Designing a minibinder for a Delftia SMI1/KNR4 family protein

How does a small protein grip a surface that mixes acidic side chains, aromatic rings and exposed backbone? Covering nonpolar atoms is favorable, but every polar group stripped of water needs a new partner. That is the problem posed by this site on an SMI1/KNR4 family protein from Delftia.

The target sequence: MNVLDLLGKYKNIRDAEIPKLGPHRIEKSIPYSGGIMTFEPGFSRPISPMLKKRFEFCSTWDNAYLSQKWLSIDEINNWENDEKINEWVNLRKENSYDGDPLEDYPMRNLAIFAINPYEPEEIYLVWDEGRLEPRVWHYFGAEFYRFNSFRRFLLYINGMMDDADTVREVI

The starting binder, 77 residues long: MIKLTPEELEEIYKKYEFAVSPSPAIRELSKEYLKTKGIDAEVLFIIVVGNNRVVFFRDENGEIYKTRIPIKELLSV

Here is the predicted structure of the unmutated complex.
Amino acid sequence: MNVLDLLGKYKNIRDAEIPKLGPHRIEKSIPYSGGIMTFEPGFSRPISPMLKKRFEFCSTWDNAYLSQKWLSIDEINNWENDEKINEWVNLRKENSYDGDPLEDYPMRNLAIFAINPYEPEEIYLVWDEGRLEPRVWHYFGAEFYRFNSFRRFLLYINGMMDDADTVREVI
Amino acid sequence: MIKLTPEELEEIYKKYEFAVSPSPAIRELSKEYLKTKGIDAEVLFIIVVGNNRVVFFRDENGEIYKTRIPIKELLSV
């Protein structure tokens, strides 16, 4: 299944969860050309083939996964002006762990993909040197999951794989 | 449910403050969840840990506990 198929499959799963988990909202795709703004002001990364499919599927996706808002390109590219995104990113920087992308990676290799407006959960895009496709790091408060690609993240949320690399806290 | 001393509670809070849920809704759902288990609890704080919420609470006897609750169970009132 390609990225568009996995997004469509996940939408159907999320629709079926509405009675228990409440509504979600998907905004129509907005045409875009250009890059993804990183945490380094003025520095953008090219939109990879997988991310192109993500933003062709929809712009904003509210309450997409565990109360998370998947951001539109416009929201990502204006991250500096969003108080909530800055609040979560700065909190993450102050409490980073070994292997935390905000600690181990230059700002030009990091971008925001999603935030939970209510709890400390975020999804980051992480570019390794020489790679067009970013990795996906999903922060769930005191835990985070690492995915080697956006497609692998989509397989995980569809319940089609369990090979996510995670750091678990003992609490 | 795991019983804690006040000193253990403070140590956990300082270590994991960055992951504390500020959500009034999650706090209220946690209180309701505990009531369904026969516990009339004062929720102290909640730590986000993956797909779970670790709820720290004081029971009617003043004893401090923690319990791990899957987030989807909290949201499925």

All structures and outcomes here are computed predictions, untested by experiment. Each step mutates the reference, the best design so far, and only a superior result is carried forward. Residues belong to the binder unless identified as the target's.

Problem. A25, in helix 2, has no lasting contact with the target. What does A25L do?

Solution. The designs are about level by the score, so the reference stays. Leucine finds no steady partner either, which may explain why.

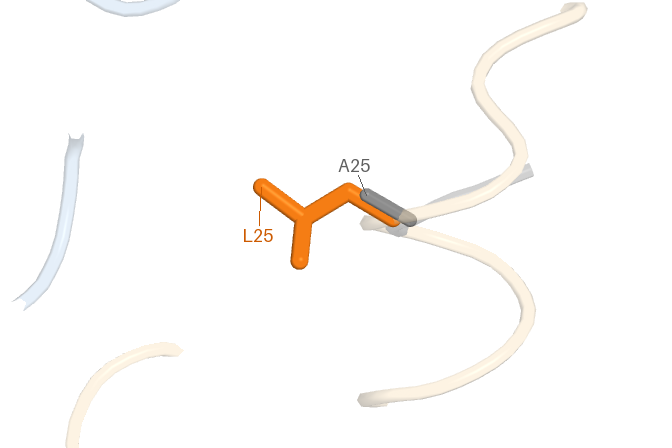
A25L, with the old binder laid onto the new pose and no target residue near enough to draw; close-ups show old side chains gray, new ones orange and target residues blue. Each close-up shows one of several predicted models, with close polar atoms joined by dashes; some don't hold up in repeat predictions, and the text doesn't count them.

Problem. Loop residue P22 rests against target Y118 and E119. How does P22D fare?

Solution. It is superior by the score and becomes the reference. D22 and S23 both gain backbone hydrogen bonds with target Y118. Removing proline frees a backbone NH and relaxes the loop, which probably matters more than the added charge.

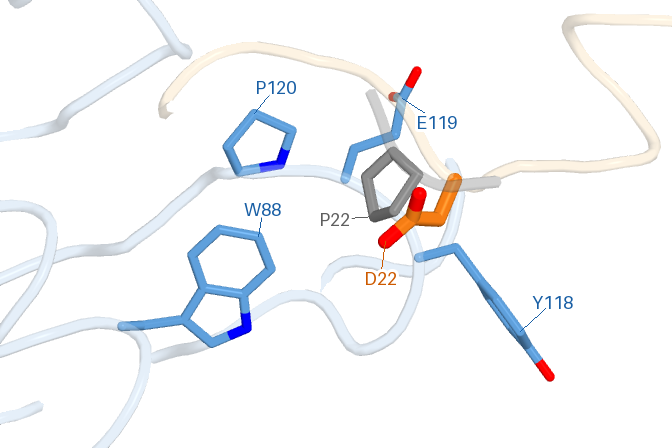
P22D beside target W88, Y118, E119 and P120.

Problem. Loop residue A19 touches target G141 and A142, loop residue G50 hydrogen-bonds through its backbone to target F140 and E143, and V54 in strand 2 meets target I171. What follows from A19M/G50D/V54T?

Solution. By the score, this is far inferior. M19 keeps its partners, T54 only grazes its own, and D50 switches to target Y145. Backbone bonds from S23 to target Y118 and from V48 to target A142 disappear, suggesting that the mutations together unseat the binder.

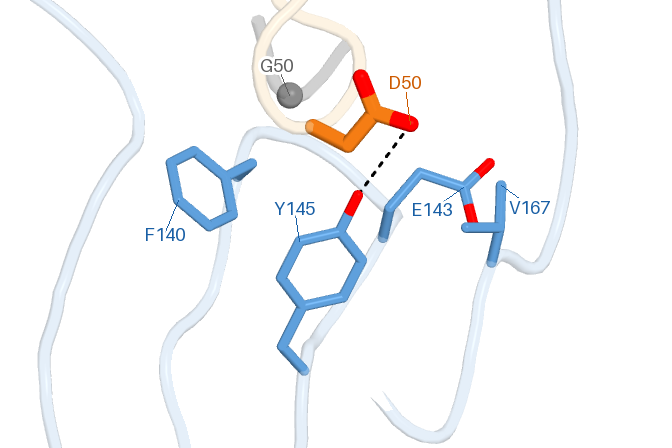
G50D with target F140, E143, Y145 and V167.

Problem. Y16 in helix 1 contacts target A142, E169 and I171, loop residue S23 meets target Y118 and E119, and G50 bonds to target F140 and E143. What about Y16L/S23L/G50V?

Solution. The result is inferior by the score. L16 scarcely reaches the target, while L23 and V50 pack against it but lose their backbone bonds to target Y118 and F140. V48 loses its backbone bond too. Extra nonpolar contact apparently fails to compensate.

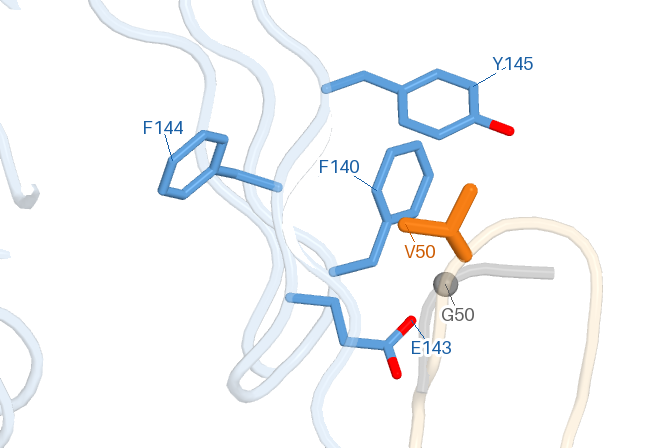
G50V with target F140, E143, F144 and Y145.

Problem. A25 has no steady partner, loop residue N51 grazes target F140, Y145 and Y156, and K66 in strand 3 brushes target I171. Where does A25L/N51F/K66M land?

Solution. It is superior by the score, and all three mutations enter the reference. F51 nestles against target Y65, F140, Y145 and Y156, and R53 gains contact with target F140. L25 skims target K20, L21 and L66, while M66 has no stable contact. Filling the aromatic patch is the likeliest explanation, though this step does not isolate it.

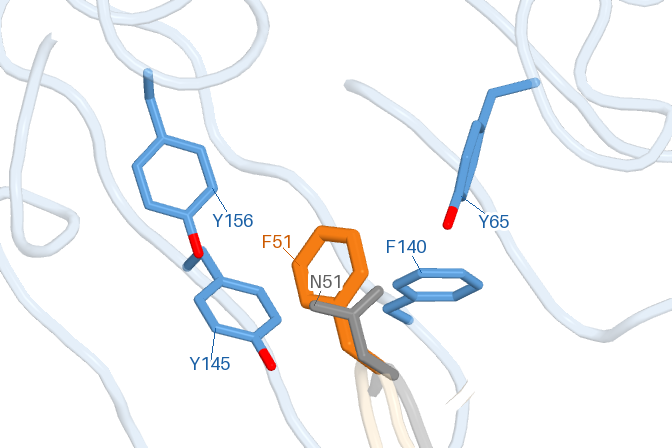
N51F among target Y65, F140, Y145 and Y156.

Problem. Y16 now leans on target I171. What happens with Y16P?

Solution. This mutation is far inferior by the score. P16 loses the contact, F18 leaves target A142, and the backbone bonds of S23 and V48 break. Proline lacks the ring's reach and may also distort helix 1.

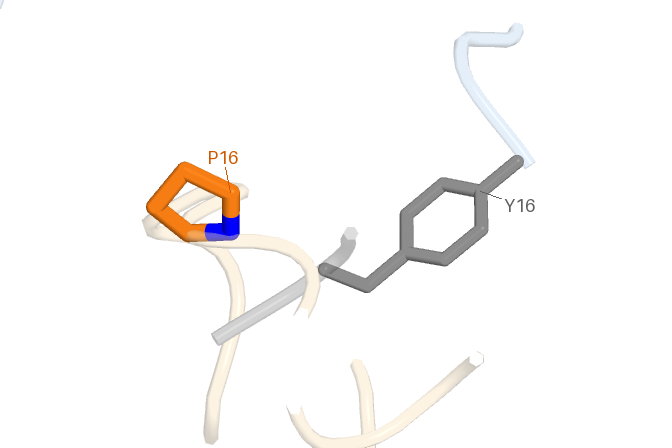
Y16P, with the old binder laid onto the new pose and no target residue near enough to draw.

Problem. In the loops, F18 lies against target N95 and A142, S23 meets target Y118 and E119, and V77 brushes target K20. How does F18V/S23A/V77I compare?

Solution. By the score, it is inferior. V18 touches target L91 instead, and A23 loses the bond to target Y118, although I77's backbone bonds to target K20. The lost ring and loop bond plausibly outweigh that gain.

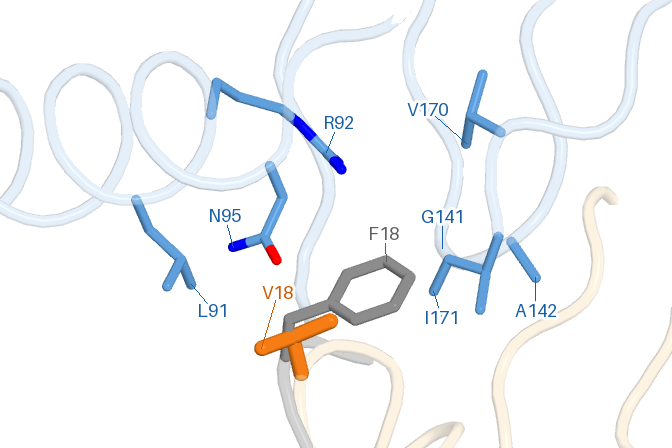
F18V near target L91, R92, N95 and A142.

Problem. P24 in helix 2 sits on target Y118, G50 pairs with the backbone of target F140, and L75 in helix 3 touches target L21. What does P24K/G50S/L75M bring?

Solution. It gives a design far inferior by the score. S50 and M75 keep the old contacts and add hydrogen bonds to target Y145 and K20, respectively. However, K24 disengages and R53 leaves target F140. Those losses may be responsible, but the contacts do not settle it.

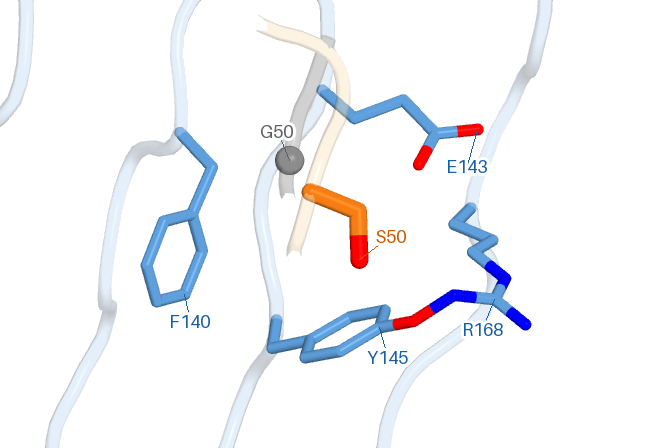
G50S with target F140, E143, Y145 and R168.

Problem. A19 touches target G141, loop residue S21 hydrogen-bonds to target E119, and L75 meets target L21. What comes of A19S/S21R/L75G?

Solution. The variant is far inferior by the score and cannot be placed reliably, so its contacts are unknown. Arginine might crowd the loop, and glycine might loosen helix 3.

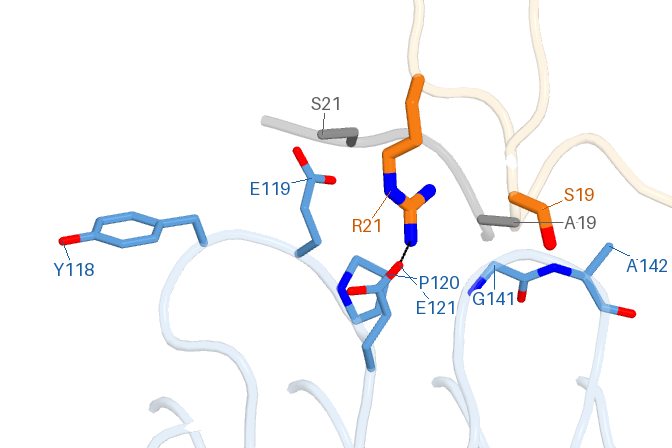
S21R and A19S with target Y118, E119, P120, E121, G141 and A142.

Problem. R53 in strand 2 forms a salt bridge with target E119 and lies against target F140. What is the effect of R53Q?

Solution. By the score, glutamine is far inferior. It hardly reaches target E119, and S23 loses its bond to target Y118. The charge pair probably helps hold the neighboring contacts in place.

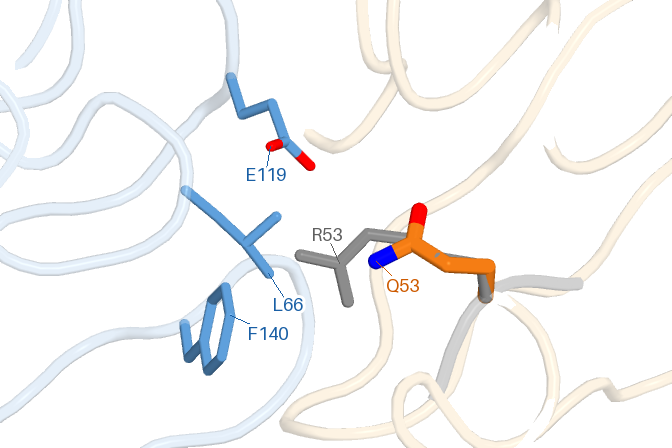
R53Q with target L66, E119 and F140.

Problem. Y16 contacts target I171, loop residue V20 grazes target P120, and V49 in strand 1 rests on target E143. How does Y16H/V20K/V49D turn out?

Solution. This combination is far inferior by the score. H16 keeps its contact and K20 remains peripheral, but D49 puts a negative charge beside target E143, and S23 loses its backbone bond. Repulsion is a likely contributor.

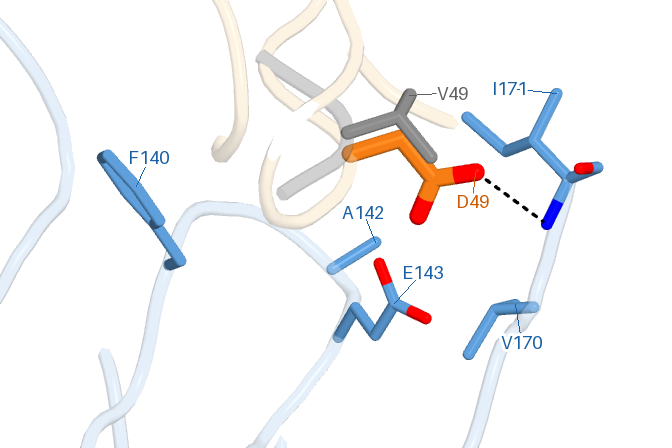
V49D near target F140, A142, E143 and I171.

Problem. Y16 meets target I171, A19 meets target G141, and F51 occupies the target's aromatic patch. What should we expect of Y16P/A19V/F51Y?

Solution. It is far inferior by the score, with no trustworthy model of the complex. Y16P was damaging alone and could suffice, so we learn little about the other mutations.

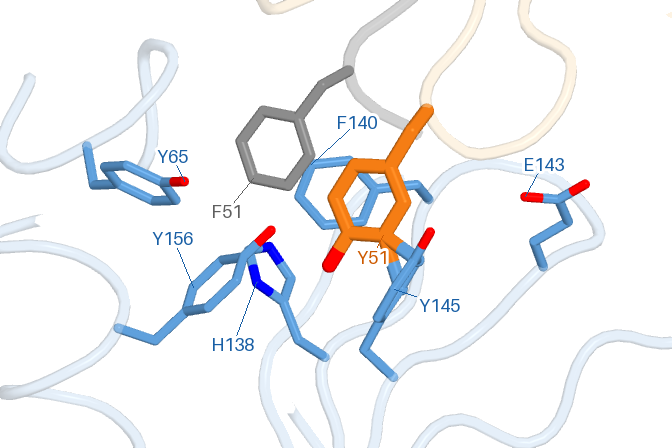
F51Y among target Y65, F140, Y145 and Y156.

Problem. F18 touches target N95 and A142, D22 pairs with the backbone of target Y118, and L25 skims target K20, L21 and L66. What does F18Y/D22I/L25K do?

Solution. By the score, the mutant is far inferior. Yet Y18 and I22 retain the old contacts, and K25 hydrogen-bonds to the backbone of target K20. The contacts leave this result unexplained.

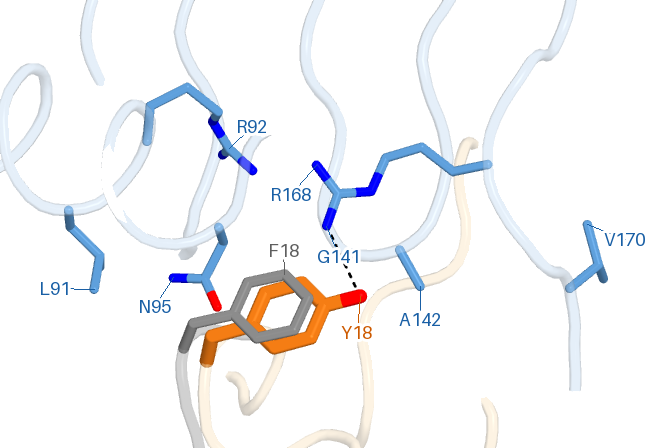
F18Y near target L91, R92, N95 and A142.

Problem. S21 bonds to target E119, L75 touches target L21, and its helix neighbor S76 has no regular partner. Where does S21A/L75Q/S76G stand?

Solution. It is far inferior by the score, and its placement is too uncertain to read contacts from. Losing S21's hydroxyl, making position 75 polar and weakening the helix could each contribute.

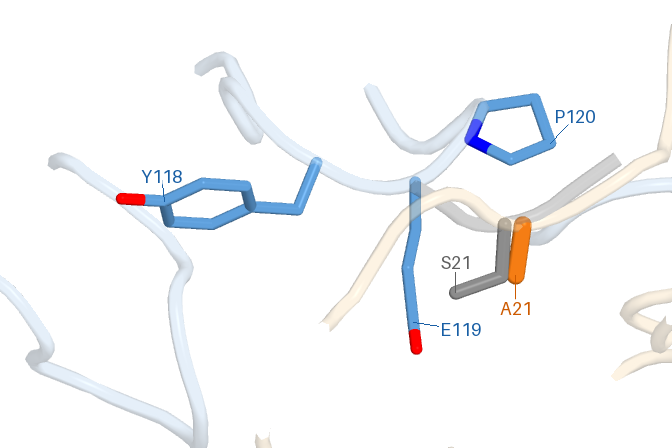
S21A beside target Y118, E119 and P120.

Problem. R53 pairs with target E119 and touches target F140. How does R53Y fare?

Solution. Tyrosine is far inferior by the score. It hydrogen-bonds to target E119, but S23 loses its contacts and V48 leaves target P120. Together with glutamine, this suggests that a neutral polar group cannot replace arginine's charge.

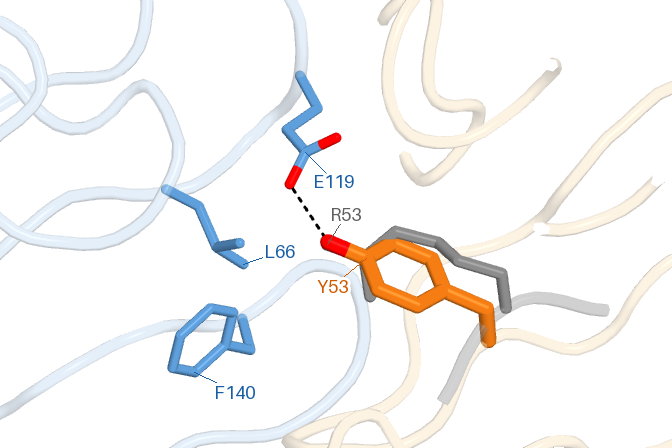
R53Y with target L66, E119 and F140.

Problem. Loop residue L4 has no steady contact, S23 meets target Y118 and E119, and F51 sits among the target's rings. What results from L4I/S23N/F51G?

Solution. The design is inferior by the score. I4 stays uninvolved, and N23 adds hydrogen bonds to target S67 and E119, but G51 merely brushes target F140. Emptying the aromatic patch probably costs more than those bonds return.

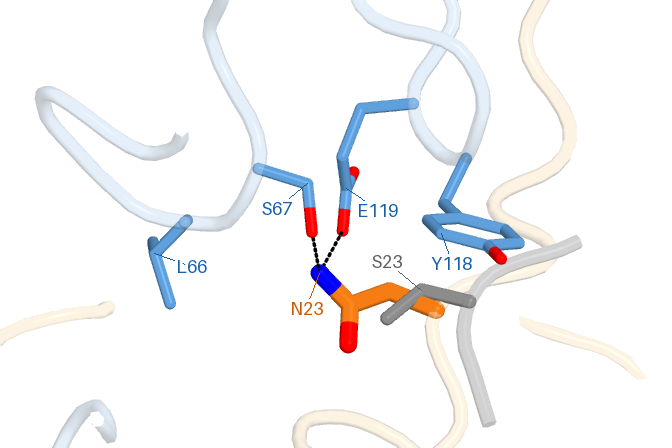
S23N with target L66, S67, Y118 and E119.

The best design is the reference from step five, P22D/A25L/N51F/K66M, which is far superior to the start by the score and has a confidently predicted interface.

Its sequence: MIKLTPEELEEIYKKYEFAVSDSPLIRELSKEYLKTKGIDAEVLFIIVVGFNRVVFFRDENGEIYMTRIPIKELLSV

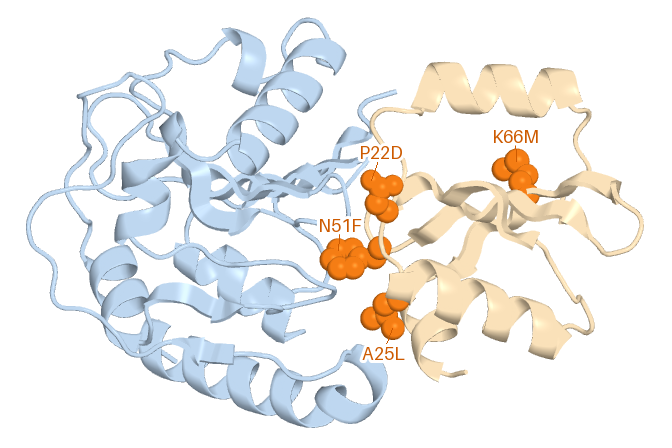
The final complex, with the target pale blue, the binder pale orange and side chains that differ from the start as orange spheres.

What, then, does this target want? The predictions favor backbone pairing, from D22 and S23 to target Y118, V48 to target A142, and G50 to target F140. Around target E119, they favor arginine at 53 and, less certainly, a small hydrogen-bonding residue at 21. They favor tyrosine at 16 against target I171. Judging from combined mutations, they also favor phenylalanine at 51 in the aromatic patch, phenylalanine at 18, and nonpolar side chains at 49 and 75 against target E143 and L21.

The predictions argue against proline at 16 or 22 and neutral replacements at 53. More tentatively, they discourage an acid at 49, anything larger than glycine at 50, and trading backbone hydrogen bonds for extra bulk.